# Mutating a minibinder against a DUF1398 protein

The target is a bacterial DUF1398 domain-containing protein.

Target sequence: MQEKVIRTMQECTDGSDHERISFPEVVMKLTQAGVERYHADLLRAEKIYYLPSGESHRVQAAQIEAVPAMVFTADGVAAAVRAIQTQQIRYREFCERIAQAGCVGYMVSLTGRRAVYYGRSGDSYVEPFPAAA

Starting binder: SREEREELKREIEELMDLLIELYRDFMEERREEAEDEEENEDGEGEQEEQREYWYFMLYMFFYLQQLLEALDEEQ

The predicted pose of the binder on its target:
Amino acid sequence: MQEKVIRTMQECTDGSDHERISFPEVVMKLTQAGVERYHADLLRAEKIYYLPSGESHRVQAAQIEAVPAMVFTADGVAAAVRAIQTQQIRYREFCERIAQAGCVGYMVSLTGRRAVYYGRSGDSYVEPFPAAA
Amino acid sequence: SREEREELKREIEELMDLLIELYRDFMEERREEAEDEEENEDGEGEQEEQREYWYFMLYMFFYLQQLLEALDEEQ
């Protein structure tokens, strides 16, 4: 895996955690770097990025403070998504709110152009990007 | 020609980089306006505008990405 690609993965994690970079910029940079998808584990405080080749890379992420709720509430996750899209909150608060709604992690697929938020039970909320098929 | 196709790829890549910069500038401008904003009689539309811009930028970016992929497949 090229060092340039690894550096982009680290910059996207660090930039998000320090609120220097927003989700559309992350999506754009990772797509240009050839990343297929990544997974964020809120409890492990990590992101794992995947290439189409099957190669992967782990980046340490910031720890959340909330304990994820036992019950997953898709409406609560959707509300947090709308709040960050309208700049009512930034990424660190977003992570706290989705955990409070029961989210334990999420996957972003750049090839599938969607984010999948999930809870302890496997219940999920899918947020698609606006993209051509 | 092959040369024309490679030039078009470079132009598309430059447009994609420009979209990233435009998005960054837009978000900085909105943050500055939010700091100065009075709670507004007209303001309900600004939240929708930010969300629409979020969607528009991703839509345009992925459209350009599809064009790049099509050019690579024509080789």

All structures and binding effects described here are inferred by computation, not measured.

## Trial 1

Q: Does Trp54Asp loosen the binder's hold on the target?

A: No, the predicted hold becomes far firmer. On the binder's second helix, Trp54 lies against target Phe23, Pro24 and Gln85, whereas the small aspartate touches only Pro24. On the first helix, binder Ile20 gains target Lys29, and binder Tyr23 gains target Glu25 and Met28, though some contacts elsewhere disappear. Removing the bulky ring may let that helix settle closer. This variant becomes the incumbent, the design on which further mutations are made.

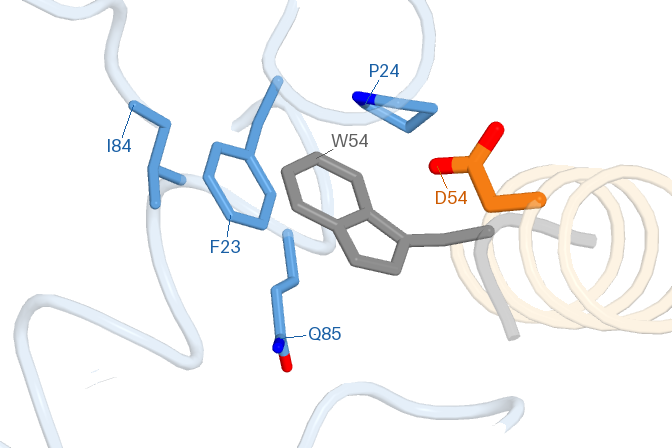
Trp54Asp near target Phe23, Pro24 and Gln85, with the old side chain gray, the new one orange and target residues blue. The close-ups each come from a single predicted structure, whose polar contacts are dashed; a bond that most other predictions lack is treated as absent in the text.

## Trial 2

Q: Does the Phe62Leu variant bind less well than the incumbent?

A: Yes, it is predicted to bind less well. Binder Phe62, on the second helix, nestles against target Val27, Arg113 and Phe129. Leucine retains only Arg113, adding a backbone hydrogen bond to it. The smaller side chain probably fills this largely nonpolar patch less fully. The incumbent stays.

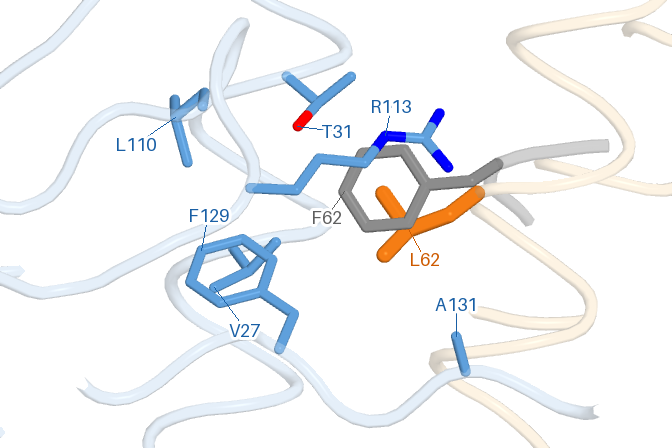
Phe62Leu beside target Val27, Arg113 and Phe129.

## Trial 3

Q: Does combining Ile20Leu, Phe61Leu and Phe62Tyr help, hurt or make no difference?

A: It hurts predicted binding greatly. In the incumbent, Ile20 covers target Met28 and Lys29, Phe61 covers target Met28 and Thr31, and Phe62 sits by target Val27. The variant cannot be placed reliably on the target, so its contacts are unknown. No single mutation can be blamed, and none is kept.

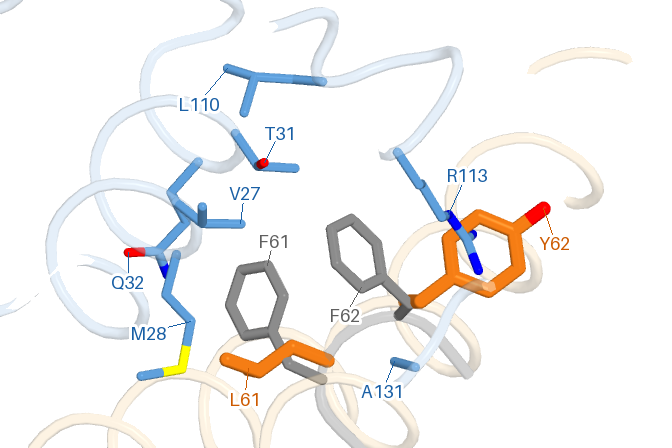
Phe61Leu and Phe62Tyr, overlaid on the incumbent's pose, near target Val27, Met28, Thr31 and Arg113.

## Trial 4

Q: Do Tyr55Leu and Leu58Ile make this a better binder?

A: No, they make a far worse one in the prediction. On the second helix, binder position 55 keeps target Pro130 but loses Ala131, while position 58 keeps target Pro24 and Pro130 but loses Val27. Thinner packing at both sites together may contribute, but these modest losses do not explain so large a drop. The incumbent stays.

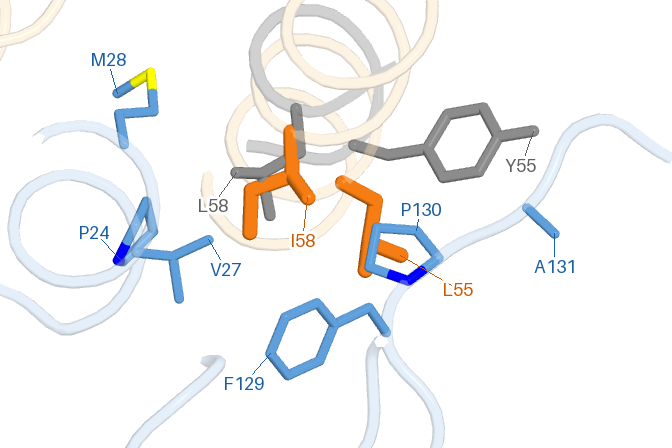
Tyr55Leu and Leu58Ile near target Pro24, Val27, Pro130 and Ala131.

## Trial 5

Q: Do Ala34Glu, Asp36Ala and Gln66Asp reduce binding?

A: No, they increase predicted binding. Binder Gln66, on the second helix, only grazes target Arg113, whereas the negatively charged aspartate forms a salt bridge with it. Binder Ile20 also gains target Gln32. First-helix positions 34 and 36 make no lasting target contact before or after, so the bridge is the likeliest explanation, though it is not tested alone. All three mutations carry forward.

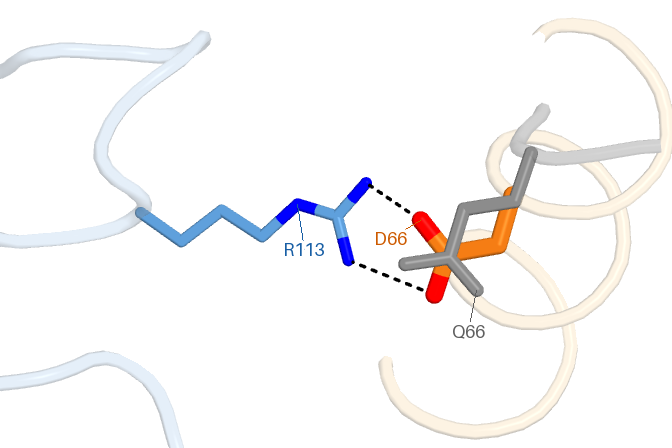
Gln66Asp beside target Arg113.

## Trial 6

Q: Which binds more tightly, the incumbent or the variant with Gln50Ser and Leu58Val?

A: The incumbent, as modelled, so it stays. At binder position 50, on the second helix, serine replaces packing against target Gln87 with a hydrogen bond. Valine at position 58 keeps target Pro24 and Pro130 but misses Val27. Both side chains shrink and may bury less surface, but their effects cannot be separated.

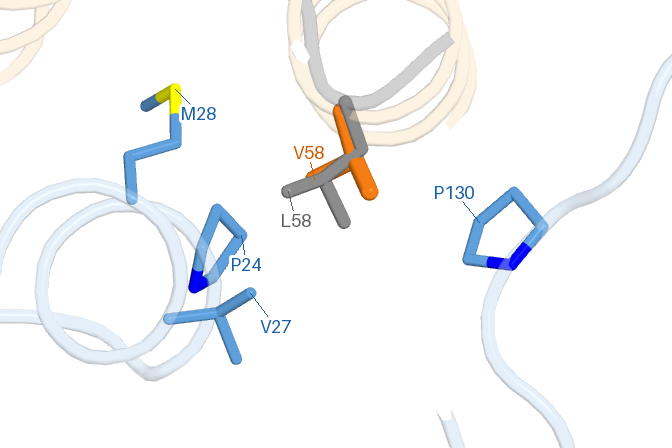
Leu58Val near target Pro24, Val27 and Pro130.

## Trial 7

Q: Does Gln47Arg weaken the binder's hold?

A: No, the computed hold is about the same. Binder Gln47, on the second helix, rests against target Thr86, and arginine meets target Gln87 instead. Swapping one polar neighbor for another appears to be an even trade. The incumbent stays.

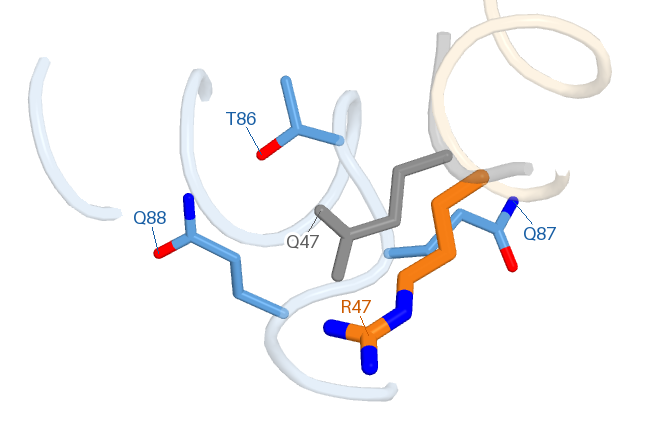
Gln47Arg near target Thr86, Gln87 and Gln88.

## Trial 8

Q: Does the Glu33Ile variant bind less well than the incumbent?

A: No, it is expected to bind about as well. Neither side chain at this first-helix position stays in contact with the target, which probably explains why losing the charge matters little. The mutation is not kept.

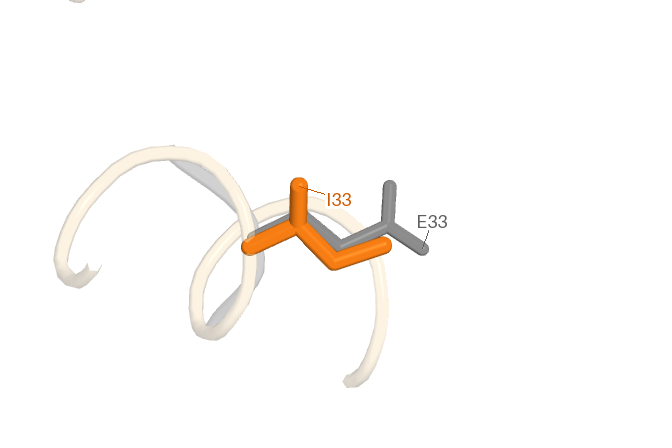
Glu33Ile, with no target residue near enough to draw.

## Trial 9

Q: Are Asp17His, Tyr23Trp and Phe62Tyr together helpful, harmful or neutral?

A: Very harmful to predicted binding. In the incumbent, Asp17 hydrogen-bonds to target Gln32, while Tyr23 hydrogen-bonds to target Ser22 and lies across target Pro24, Glu25 and Met28. The variant has no trustworthy bound arrangement to compare. Both variants carrying Phe62Tyr share this problem, suggesting that a hydroxyl suits the patch at target Val27 and Phe129 poorly, but each carries other mutations too. The incumbent stays.

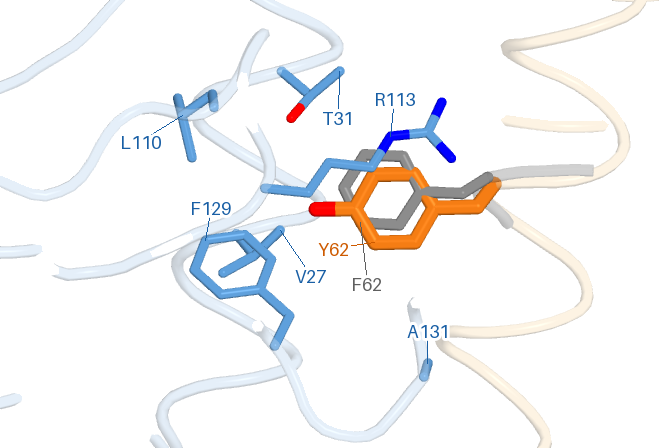
Phe62Tyr near target Val27, Arg113 and Phe129.

## Trial 10

Q: Do Tyr23Leu, Tyr55Leu and Phe62Trp improve the binder?

A: No, it is predicted to be far worse. Binder Leu23 preserves the packing but has no hydroxyl to bond with target Ser22, and binder Leu55 still touches target Pro130. Binder Trp62 keeps phenylalanine's partners and adds target Ala131. Meanwhile, binder Leu58 shifts from target Val27 to Met28, and binder Gln47 leaves target Thr86. The lost hydrogen bond or displacement by the larger ring could be responsible. None is kept.

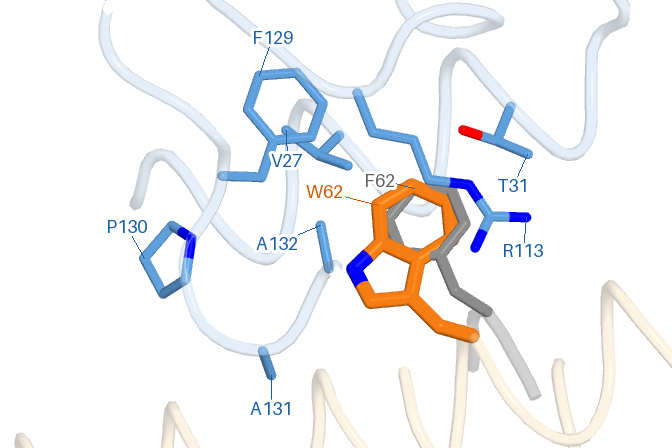
Phe62Trp near target Val27, Arg113, Phe129 and Ala131.

## Trial 11

Q: Do Asp17Thr and Glu32Gln reduce binding?

A: No, computed binding increases. Binder Thr17 preserves aspartate's hydrogen bond to target Gln32 without the charge, and binder Glu13 gains a backbone hydrogen bond to that same residue. The binder's own position 32 has no persistent target contact in either form. A better fit along the first helix is plausible, though neither mutation is isolated. Both carry forward.

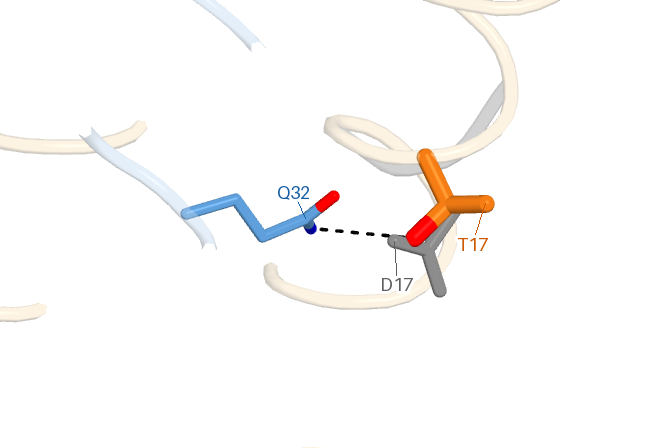
Asp17Thr beside target Gln32.

## Trial 12

Q: Which binds more tightly, the incumbent or the variant with Leu58Ile and Glu73Arg?

A: Neither; their predictions look equivalent. Binder Ile58 again keeps target Pro24 and Pro130 and loses Val27, while position 73 stays off the interface. Gains elsewhere, including a salt bridge from binder Glu69 to target Arg113, may compensate, or the lost contact may simply be dispensable. The incumbent stays.

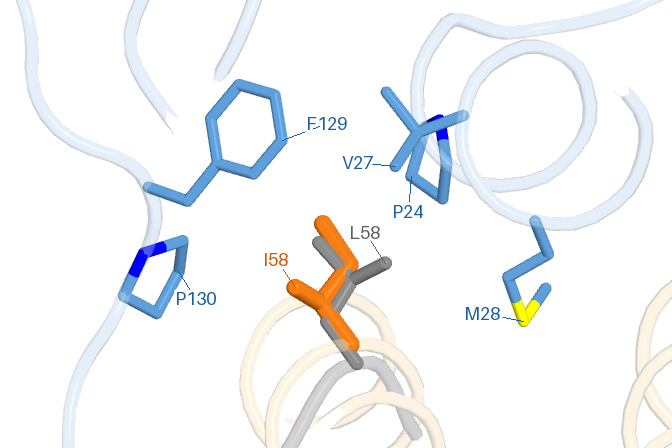
Leu58Ile near target Pro24, Val27 and Pro130.

## Trial 13

Q: Do Met16Thr, Ile20Phe and Tyr55Phe loosen the binder's hold?

A: Yes, the modelled hold is greatly reduced. Binder position 16 only brushes target Gln32 either way, and binder Phe55 keeps target Pro130 while adding Gln85. Binder Phe20 keeps target Met28 and Lys29 but trades Gln32 for Glu25. The hydrogen bonds from binder Glu13 and Thr17 to target Gln32 vanish. The larger side chain at position 20 may push the first helix out of place, though the other mutations could contribute. None is kept.

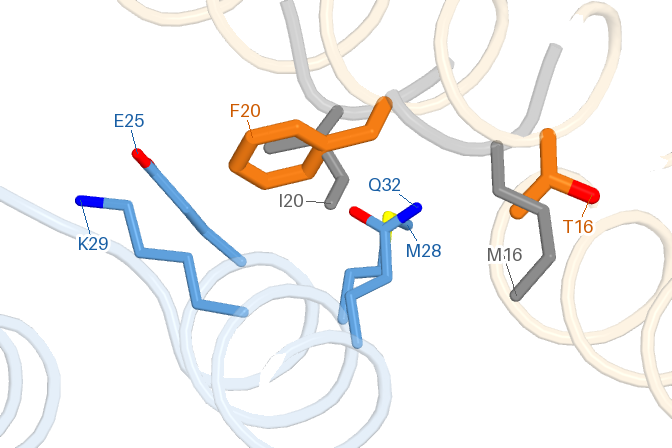
Met16Thr and Ile20Phe near target Glu25, Met28, Lys29 and Gln32.

## Trial 14

Q: Does the Tyr55Leu variant bind less well than the incumbent?

A: No, predicted binding is about equal. Leucine maintains tyrosine's contact with target Pro130 and also touches target Ala131, so a nonpolar side chain without a ring seems sufficient. The losses in trials 4 and 10 therefore probably depend on the accompanying mutations or the earlier backgrounds. The incumbent stays.

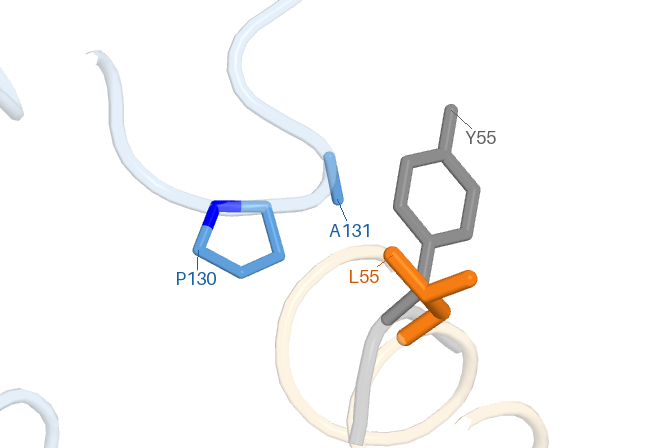
Tyr55Leu beside target Pro130 and Ala131.

## Trial 15

Q: Does pairing Gln47Lys with Asp66Thr help, hurt or make no difference?

A: It hurts predicted binding. Binder Lys47 keeps target Gln87 but loses Thr86. Neutral threonine at binder position 66 offers target Arg113 a hydrogen bond in place of the salt bridge. Binder Glu69 forms its own bridge to that arginine, apparently without making up the difference. This fits a preference for negative charge at position 66, though lysine may share the blame. The incumbent stays.

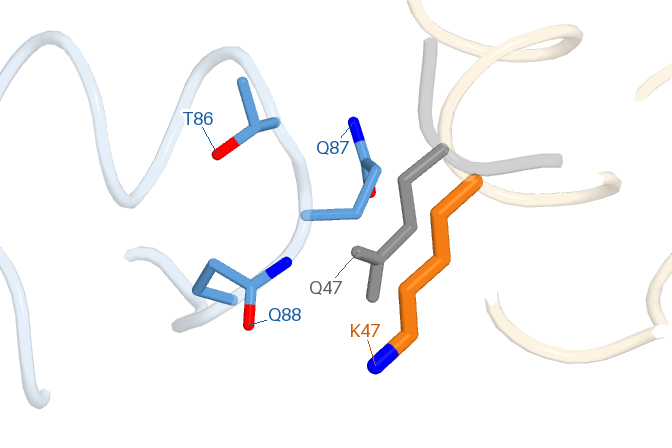
Gln47Lys near target Thr86, Gln87 and Gln88.

## Trial 16

Q: Do Arg30Lys, Gln47Arg and Gln50Ile make this a better binder?

A: Yes, according to the prediction. Binder position 30 remains off the interface, and binder Arg47 keeps target Gln87 while leaving Thr86. Binder Ile50 meets target Gln87 as glutamine does, but with a nonpolar surface, and binder Phe62 gains target Ala131 and Ala132. Since Gln47Arg alone is neutral in trial 7, isoleucine may be improving the fit, but it is not tested separately. All three mutations are kept.

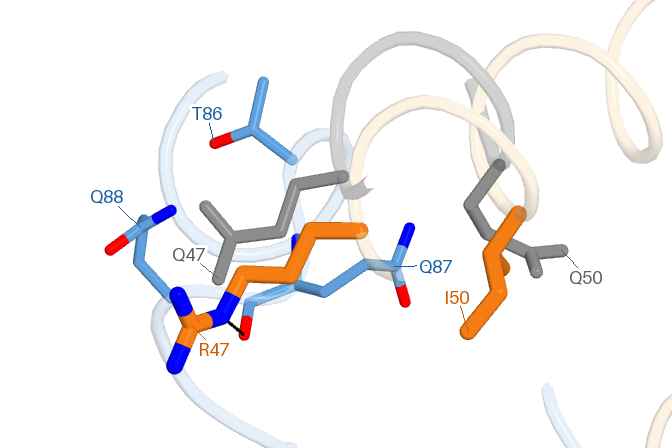
Gln47Arg and Gln50Ile near target Thr86, Gln87 and Gln88.

## What the predictions favor

The best design comes from trial 16 and is predicted to bind far better than the start. It carries Asp17Thr, Arg30Lys, Glu32Gln, Ala34Glu, Asp36Ala, Gln47Arg, Gln50Ile, Trp54Asp and Gln66Asp.

Final binder: SREEREELKREIEELMTLLIELYRDFMEEKRQEEEAEEENEDGEGEREEIREYDYFMLYMFFYLQDLLEALDEEQ

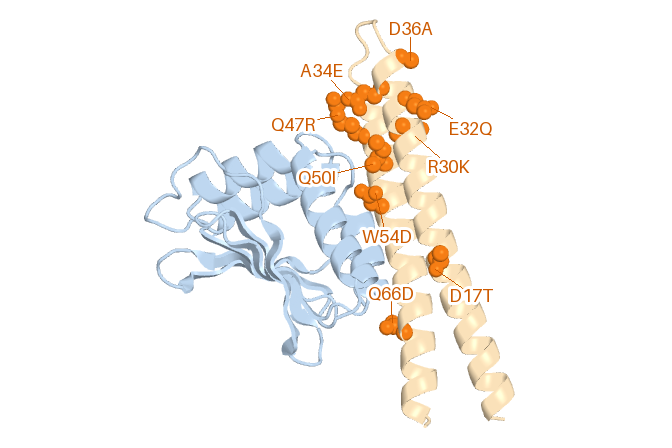
The final complex, with the target pale blue, the binder pale orange and side chains that differ from the start as orange spheres.

On the binder's first helix, the predictions favor a hydrogen-bonding threonine at 17 for target Gln32, a compact isoleucine at 20 over target Met28, and tyrosine at 23 reaching target Ser22. Binder Arg24 pairs with target Glu25 but is never varied.

On the second helix, the clearest preferences are for small aspartate over tryptophan at 54 and phenylalanine over leucine at 62. Nonpolar packing comes from position 55, where tyrosine or leucine serves, and from binder Leu58 and Phe61. Combined mutations also support isoleucine at 50 and an acidic residue at 66 facing target Arg113.

The predictions argue against tryptophan at binder position 54 and leucine at 62. Less certainly, because the evidence comes from combinations, they disfavor tyrosine or tryptophan at 62, a bulky ring at 20, shrinking 50 and 58 together, and giving up the hydrogen bonds to target Ser22 and Gln32.